# Side-chain swaps in a minibinder against a DJ-1/PfpI family protein

The target is a DJ-1/PfpI family protein from Levilactobacillus.

Target sequence: MKQALVMLYPGFCYFEVAALTEILAFKEDEWTVTTVGADRQNYLGEDGLQVLAEKSFSQVDPLAVDLMILPGIDNYHVPLADSRNVAFLRQLNTASRPNYCGNVQLTSIVGQGRVIRSDPIYRWPL

Starting binder: MSEFEELEPELNEDFDEEGVVEYVLKAYKAYRNGEISFDELMELLRKLMKKVKDDEELVSFVEAVLELLDFIKSDDNRLRFIQFGR

This is the structural model for those sequences.
């Protein structure tokens, strides 16, 4: 059983996440998708939809996570203002790649020929 | 007529955000049902990305889908982060 997390924060873009979770639901491998946040509460998306974070970060075993999905957001300073969000991402990154260098796929904002980086912590202060 | 030959001409249409999502899911379902190959799915999605190249949000979305599909297909068991652009 593979574990996918969707991190929630105020202003998140729901529809992009919904497309990915639908693809996971059709995958032949079994996936569990769990919404998570700094608190176990409803988070208001950019479209006005409230989505419950099923677990807080403290209820997640970071060694058991296979995929972390970070929804799009226009005002990325909102999730950064809560230090627990960055701390959780650092915890996941450390648990998966302790002291490993050189094989991190990097993702940057797409456009004008920029390279896409798959390390989401690049955009967050570490 | 193959499902690939039905899906490829649809890329000549204009796309808004909903249309991109609908196309991605339609193409994925064709792959899941065995109607197109994985390589054909990836080809269609890369063409879609070129079609929407002037919309950074839509490019970011299609790239996130491509990253997910590559990860699901791979035997890599390392944690993967998928972050939408913007």

All structures and binding effects here are computed predictions, and none has been tested by experiment.

## Candidate 1: Leu79Phe

With Leu79Phe in the starting binder, the predicted interaction is undisturbed. Leucine at this loop position rests against target Val65, Asp66, Leu67, Leu92 and Ser96. Phenylalanine keeps those neighbors and adds Met68, while nearby contacts are both gained and lost. The starting design remains the parent.

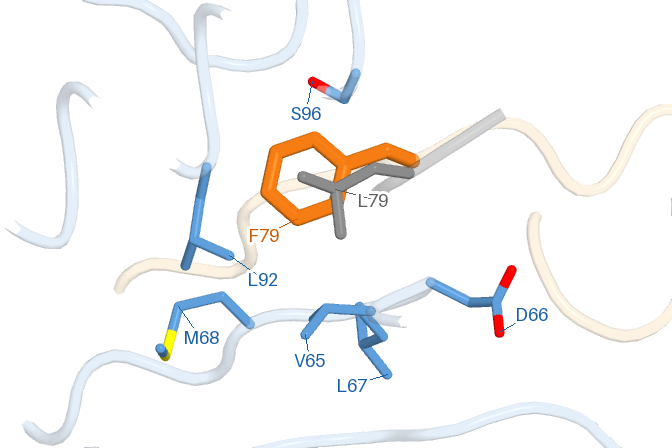
Leu79Phe, with the old side chain gray, the new one orange, and target residues including Val65, Met68 and Leu92 blue. In every panel, a dashed line is a polar contact in that particular model; the text counts only contacts that most of the models share.

## Candidate 2: Phe84Tyr

In this model, Phe84Tyr appears to leave the binder worse at binding the target. The parent's loop phenylalanine touches target Glu16, Val17, Leu20 and Pro71. With tyrosine, the binder cannot be placed reliably, perhaps because this largely nonpolar spot has no room for an added hydroxyl.

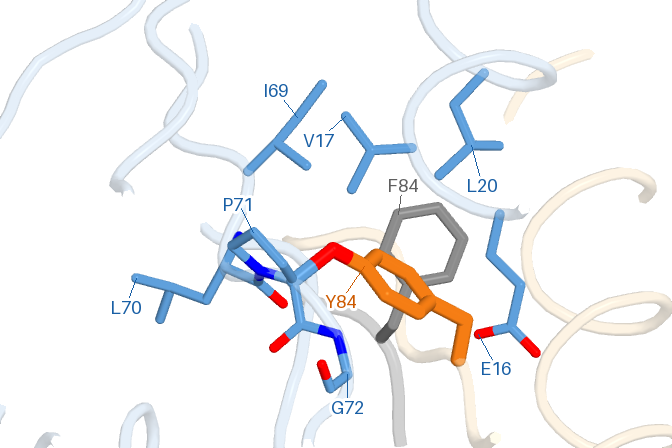
Phe84Tyr beside target Glu16, Val17, Leu20 and Pro71.

## Candidate 3: Ile82Phe

For Ile82Phe, the direction of predicted binding is downward. Binder Ile82 sits on a strand, making backbone hydrogen bonds to target Met68 and Leu70 while its side chain meets Leu20 and Leu67. The candidate has no trustworthy bound arrangement. A rigid ring may be too bulky to let the strands pair.

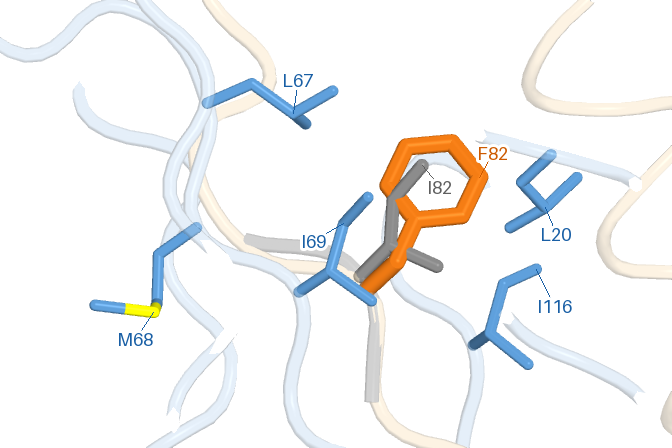
Ile82Phe near target Leu20, Leu67 and Met68.

## Candidate 4: Phe61Pro and Leu68His

When you put Phe61Pro and Leu68His into the binder, predicted affinity falls. Both lie in helix 4, where Phe61 covers target Glu16 and Ala19, and Leu68 meets target Leu20, Ile23 and Leu24. The new placement is uncertain. Proline disrupts helices and histidine brings polarity to a greasy patch, so either could be responsible.

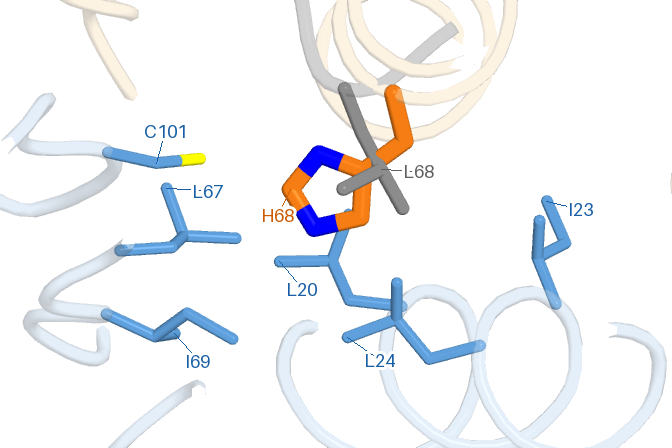
Leu68His among target Leu20, Ile23 and Leu24.

## Candidate 5: Arg86Val

Arg86Val leaves the modeled interaction about as strong as before. The binder's terminal residue trades a salt bridge with target Asp74 for packing against Ile73 and Asp74. That bridge seems replaceable in this parent, but the swap is not kept.

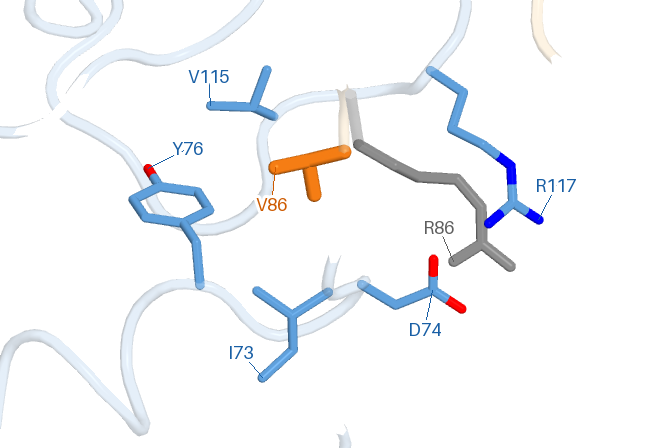
Arg86Val beside target Ile73, Asp74 and Tyr76.

## Candidate 6: Phe84Val

Phe84Val appears to make the binder better at binding in the model. Valine gives up the ring's contacts with target Val17, Leu20 and Pro71, but still touches Glu16. It keeps the backbone hydrogen bond to target Leu70 and adds one to Gly72, while binder Phe81 gains contacts with target Leu89 and Arg123.

Taken with the tyrosine result, this suggests that a smaller side chain lets the backbone settle against the target. This candidate becomes the parent.

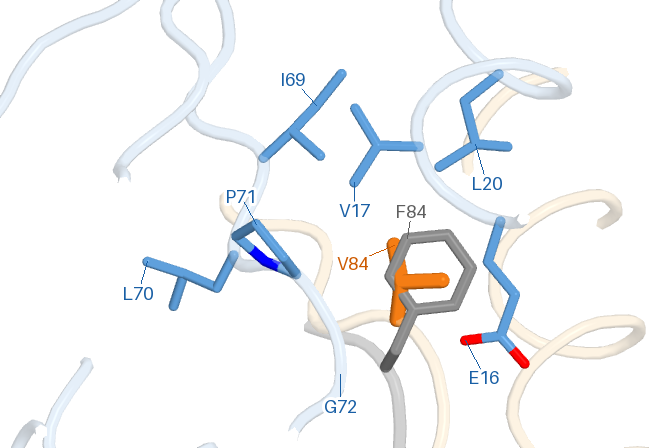
Phe84Val with target Glu16, Leu70, Pro71 and Gly72.

## Candidate 7: Phe71Asn

Phe71Asn sends predicted binding downward. From helix 4, the parent's ring leans on target Trp31 and Leu67. A short, polar asparagine probably cannot cover that hydrophobic surface, although there is no dependable pose to confirm it.

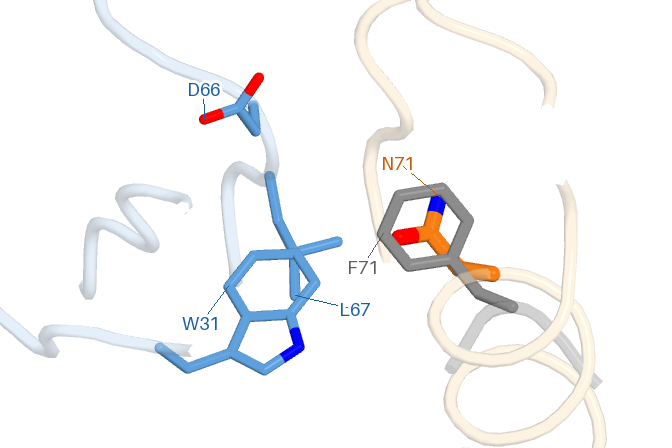
Phe71Asn near target Trp31, Asp66 and Leu67.

## Candidate 8: Ile82Val

Put Ile82Val into the binder and computed affinity falls. The strand residue loses its packing with target Leu67 and its backbone bonds to Met68 and Leu70. The binder shifts, and its Leu79 leaves target Val65, Asp66 and Leu67. Since larger and smaller replacements both fare worse, this position seems to need a close fit.

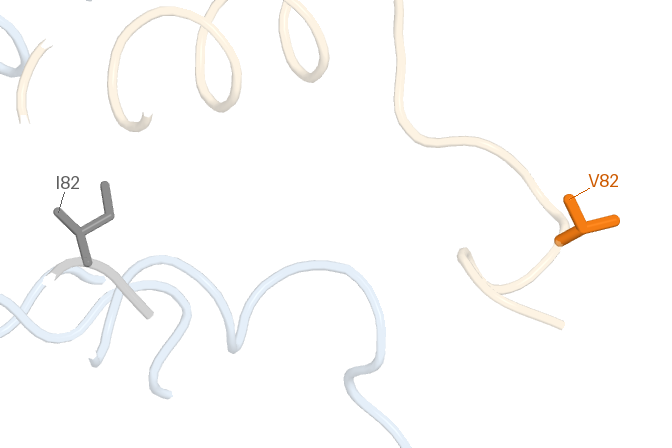
Ile82Val, with the parent superimposed on the candidate's pose.

## Candidate 9: Ile72Asn and Gly85Leu

Due to Ile72Asn and Gly85Leu together, the predicted interaction is severely undermined. In the parent, Ile72 on helix 4 touches target Trp31, while the binder's loop residue Gly85 has no consistent partner. No reliable complex emerges. Lost hydrophobic contact and lost glycine flexibility are both plausible causes, and this pair cannot separate them.

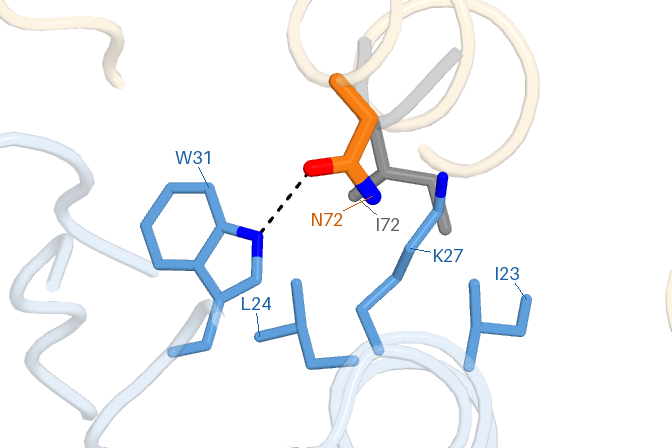
Ile72Asn near target Leu24, Lys27 and Trp31.

## Candidate 10: Glu57Lys

In this model, Glu57Lys appears to leave the binder far better at binding. The helix 4 glutamate sits near target Asp74, negative against negative. Lysine instead forms a salt bridge with target Glu46 and lies against Phe15. Binder Phe61 also reaches that ring, and binder Glu17 no longer crowds the like charge of target Glu16.

Turning repulsion into attraction in this acidic region is the likely explanation. The new parent carries Lys57 and Val84.

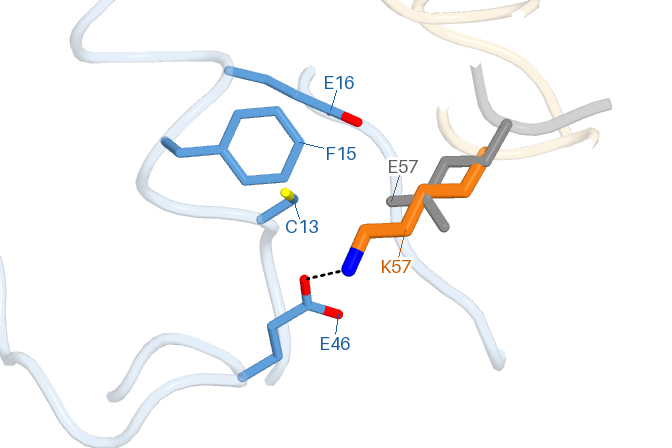
Glu57Lys with target Cys13, Phe15, Glu16 and Glu46.

## Candidate 11: Leu68Phe and Phe71Lys

With Leu68Phe and Phe71Lys, predicted binding heads sharply downward. Binder Phe68 retains the contacts with target Leu20, Ile23 and Leu24 and adds Leu67. Binder Lys71, however, loses the old ring's hold on target Trp31 and Leu67, and the binder moves. The asparagine result makes position 71 the likelier culprit, though extra bulk at 68 may contribute.

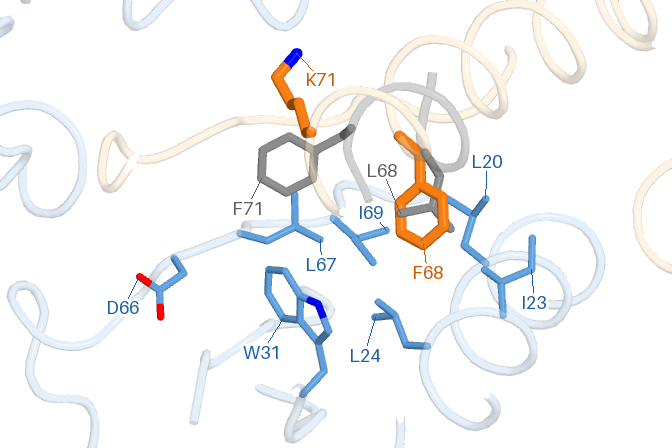
Leu68Phe and Phe71Lys with target Leu20, Ile23, Leu24, Trp31 and Leu67.

## Candidate 12: Lys57Ile

When you introduce Lys57Ile, expected affinity falls steeply. Isoleucine only grazes target Glu16, giving up both the Glu46 salt bridge and the Phe15 packing. Lysine therefore seems to contribute something of its own, beyond removing the original negative charge.

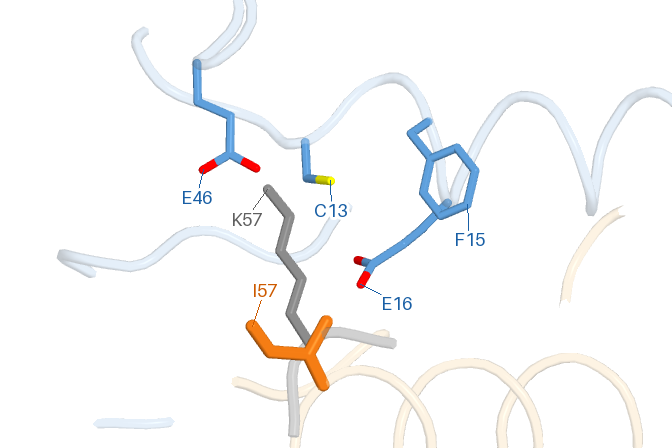
Lys57Ile beside target Phe15, Glu16 and Glu46.

## Candidate 13: Phe81Tyr

Due to Phe81Tyr, the modeled interaction is badly undermined. This strand phenylalanine nestles among target Met68, Leu89, Leu92, Asn93 and Ile121. Tyrosine hydrogen-bonds to the Leu89 backbone and reaches Leu106, but leaves Leu92 and Ile121. The new bond may not repay the cost of burying a hydroxyl in a mostly nonpolar pocket.

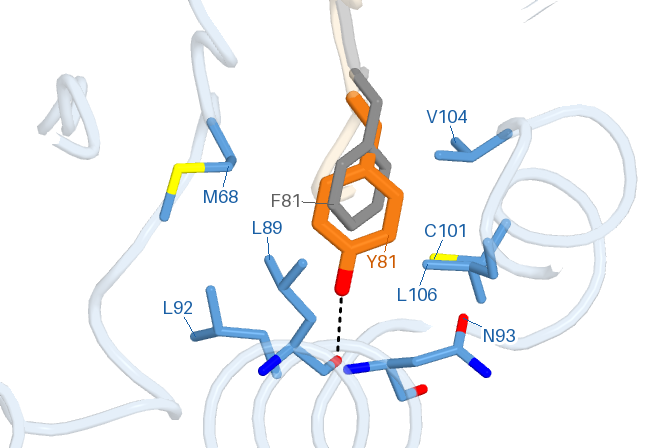
Phe81Tyr among target Met68, Leu89, Asn93 and Leu106.

## Candidate 14: Tyr28Phe and Leu79Phe

Together, Tyr28Phe and Leu79Phe appear to improve binding in the model. On helix 2, Phe28 still rests on target Ile23 and Phe26, without tyrosine's hydrogen bond to the Ile23 backbone. Binder Phe79 again adds target Met68, and binder Gln83 gains a hydrogen bond to target Tyr76.

Leu79Phe alone is neutral in the starting design, but this parent is different, so neither swap can take sole credit. Both are carried into the new parent.

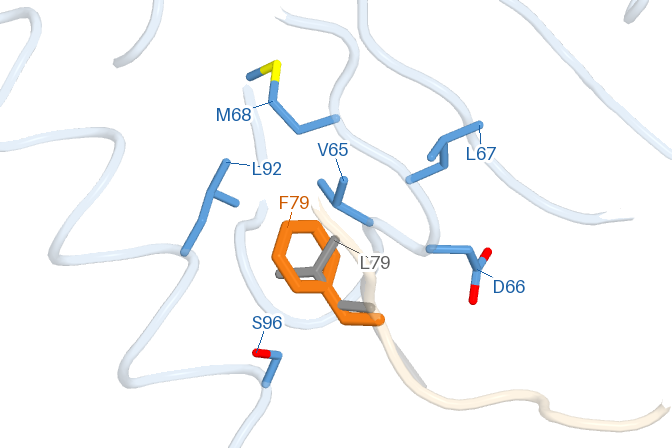
Leu79Phe with target Val65, Leu67, Met68 and Leu92.

## Candidate 15: Phe81Ile

For Phe81Ile, predicted binding moves in no clear direction. Isoleucine exchanges the ring's broad contacts, including target Met68, Leu89 and Ile121, for Leu70. The contacts alone don't explain why that costs so little, though the site may tolerate shrinkage better than polarity. The parent keeps Phe81.

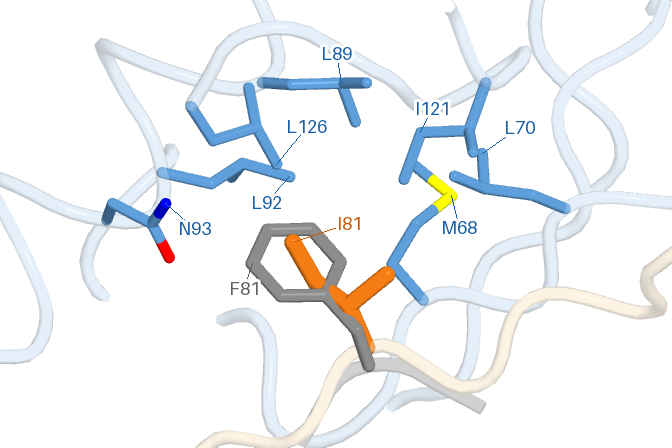
Phe81Ile among target Met68, Leu70, Leu89 and Ile121.

## Candidate 16: Glu17Lys

Put Glu17Lys into the binder and predicted affinity drops a long way. This helix 2 residue stays against target Phe15 and even gains a salt bridge with Asp47. Elsewhere, binder Gln83 loses hydrogen bonds to target Tyr76 and the Tyr122 backbone. The local contacts don't account for the drop, so a new salt bridge alone is a poor guide.

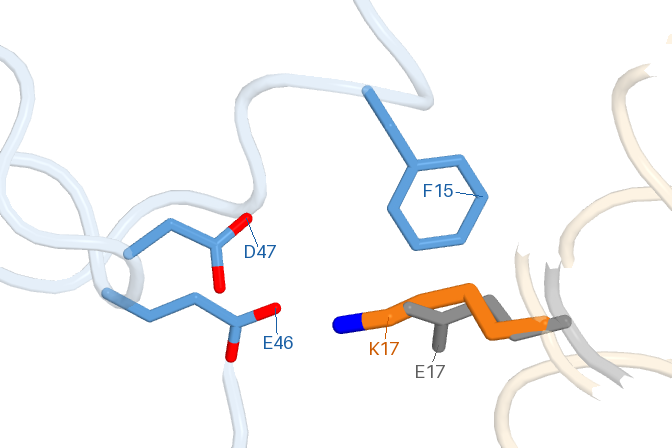
Glu17Lys near target Phe15, Glu46 and Asp47.

## Candidate 17: Glu17Tyr and Arg86Gln

Glu17Tyr with Arg86Gln greatly weakens the computed interaction. Binder Tyr17 keeps target Phe15 and hydrogen-bonds to Glu16. In this parent, Arg86 forms salt bridges with target Glu16, Glu46 and Asp74, whereas glutamine merely brushes Ile73 and Asp74. The binder repositions, pulling its Lys57 and Phe61 off target Phe15.

The lost charge may matter, but Arg86Val is tolerated in the starting design and position 17 is sensitive by itself, so the cause is unresolved.

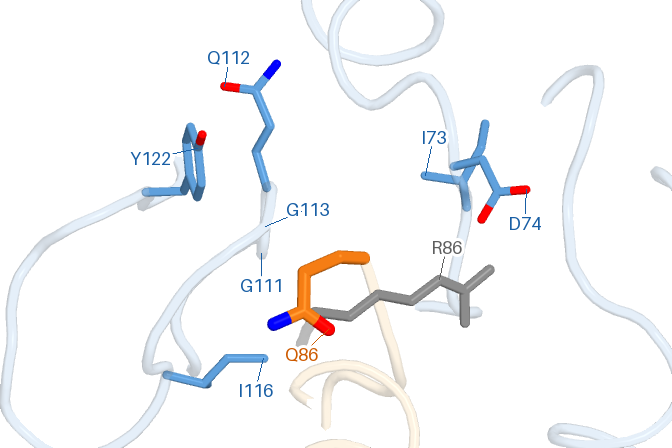
Arg86Gln near target Ile73, Asp74 and Tyr122.

## Candidate 18: Val21Lys

In this model, Val21Lys leaves the binder far worse at binding. Either side chain reaches target Phe15 from helix 2, but with lysine there, binder Lys57 loses that ring and binder Leu25 loses target Glu22. A long, charged residue probably disturbs the packing that compact valine allows.

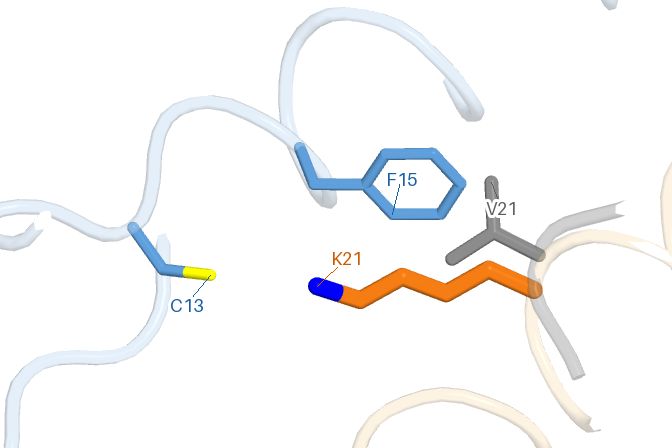
Val21Lys beside target Cys13 and Phe15.

## What this target wants from a binder

The best design is candidate 14, which carries Tyr28Phe, Glu57Lys, Leu79Phe and Phe84Val. It has a confidently modeled interface and is predicted to bind far better than the start.

Final sequence: MSEFEELEPELNEDFDEEGVVEYVLKAFKAYRNGEISFDELMELLRKLMKKVKDDEKLVSFVEAVLELLDFIKSDDNRFRFIQVGR

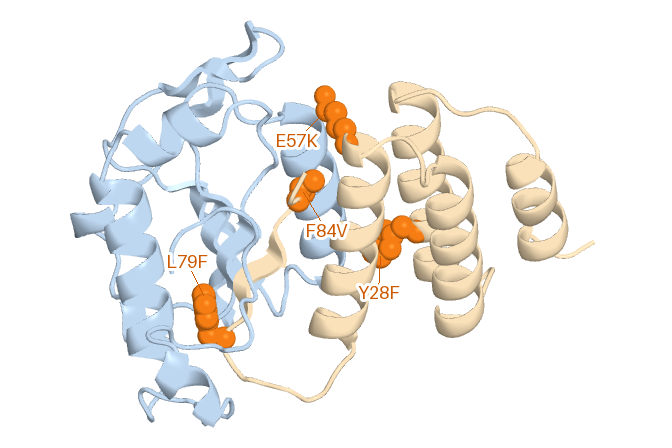
The final complex, with the target pale blue, the binder pale orange and the side chains that differ from the start as orange spheres.

On the binder's helices, the predictions favor lysine at 57, facing target Glu46, with Glu17, Val21 and Phe61 gathered around target Phe15. Hydrophobic residues at binder positions 28, 68, 71 and 72 cover the target surface around Ile23, Phe26 and Trp31.

In the tail, they favor a strand paired with the backbone of target Met68 and Leu70, with isoleucine at binder position 82 and a small valine at 84. Position 79 accepts leucine or phenylalanine, and 81 accepts phenylalanine or isoleucine. Binder Arg86 complements the target's acidic residues, though it is not shown to be essential.

The predictions argue against tyrosine at binder positions 81 and 84, resizing 82, a polar residue at 71, and giving up Lys57. They also favor placing positive charge selectively, since lysine helps at 57 but is strongly disfavored at 17 and 21.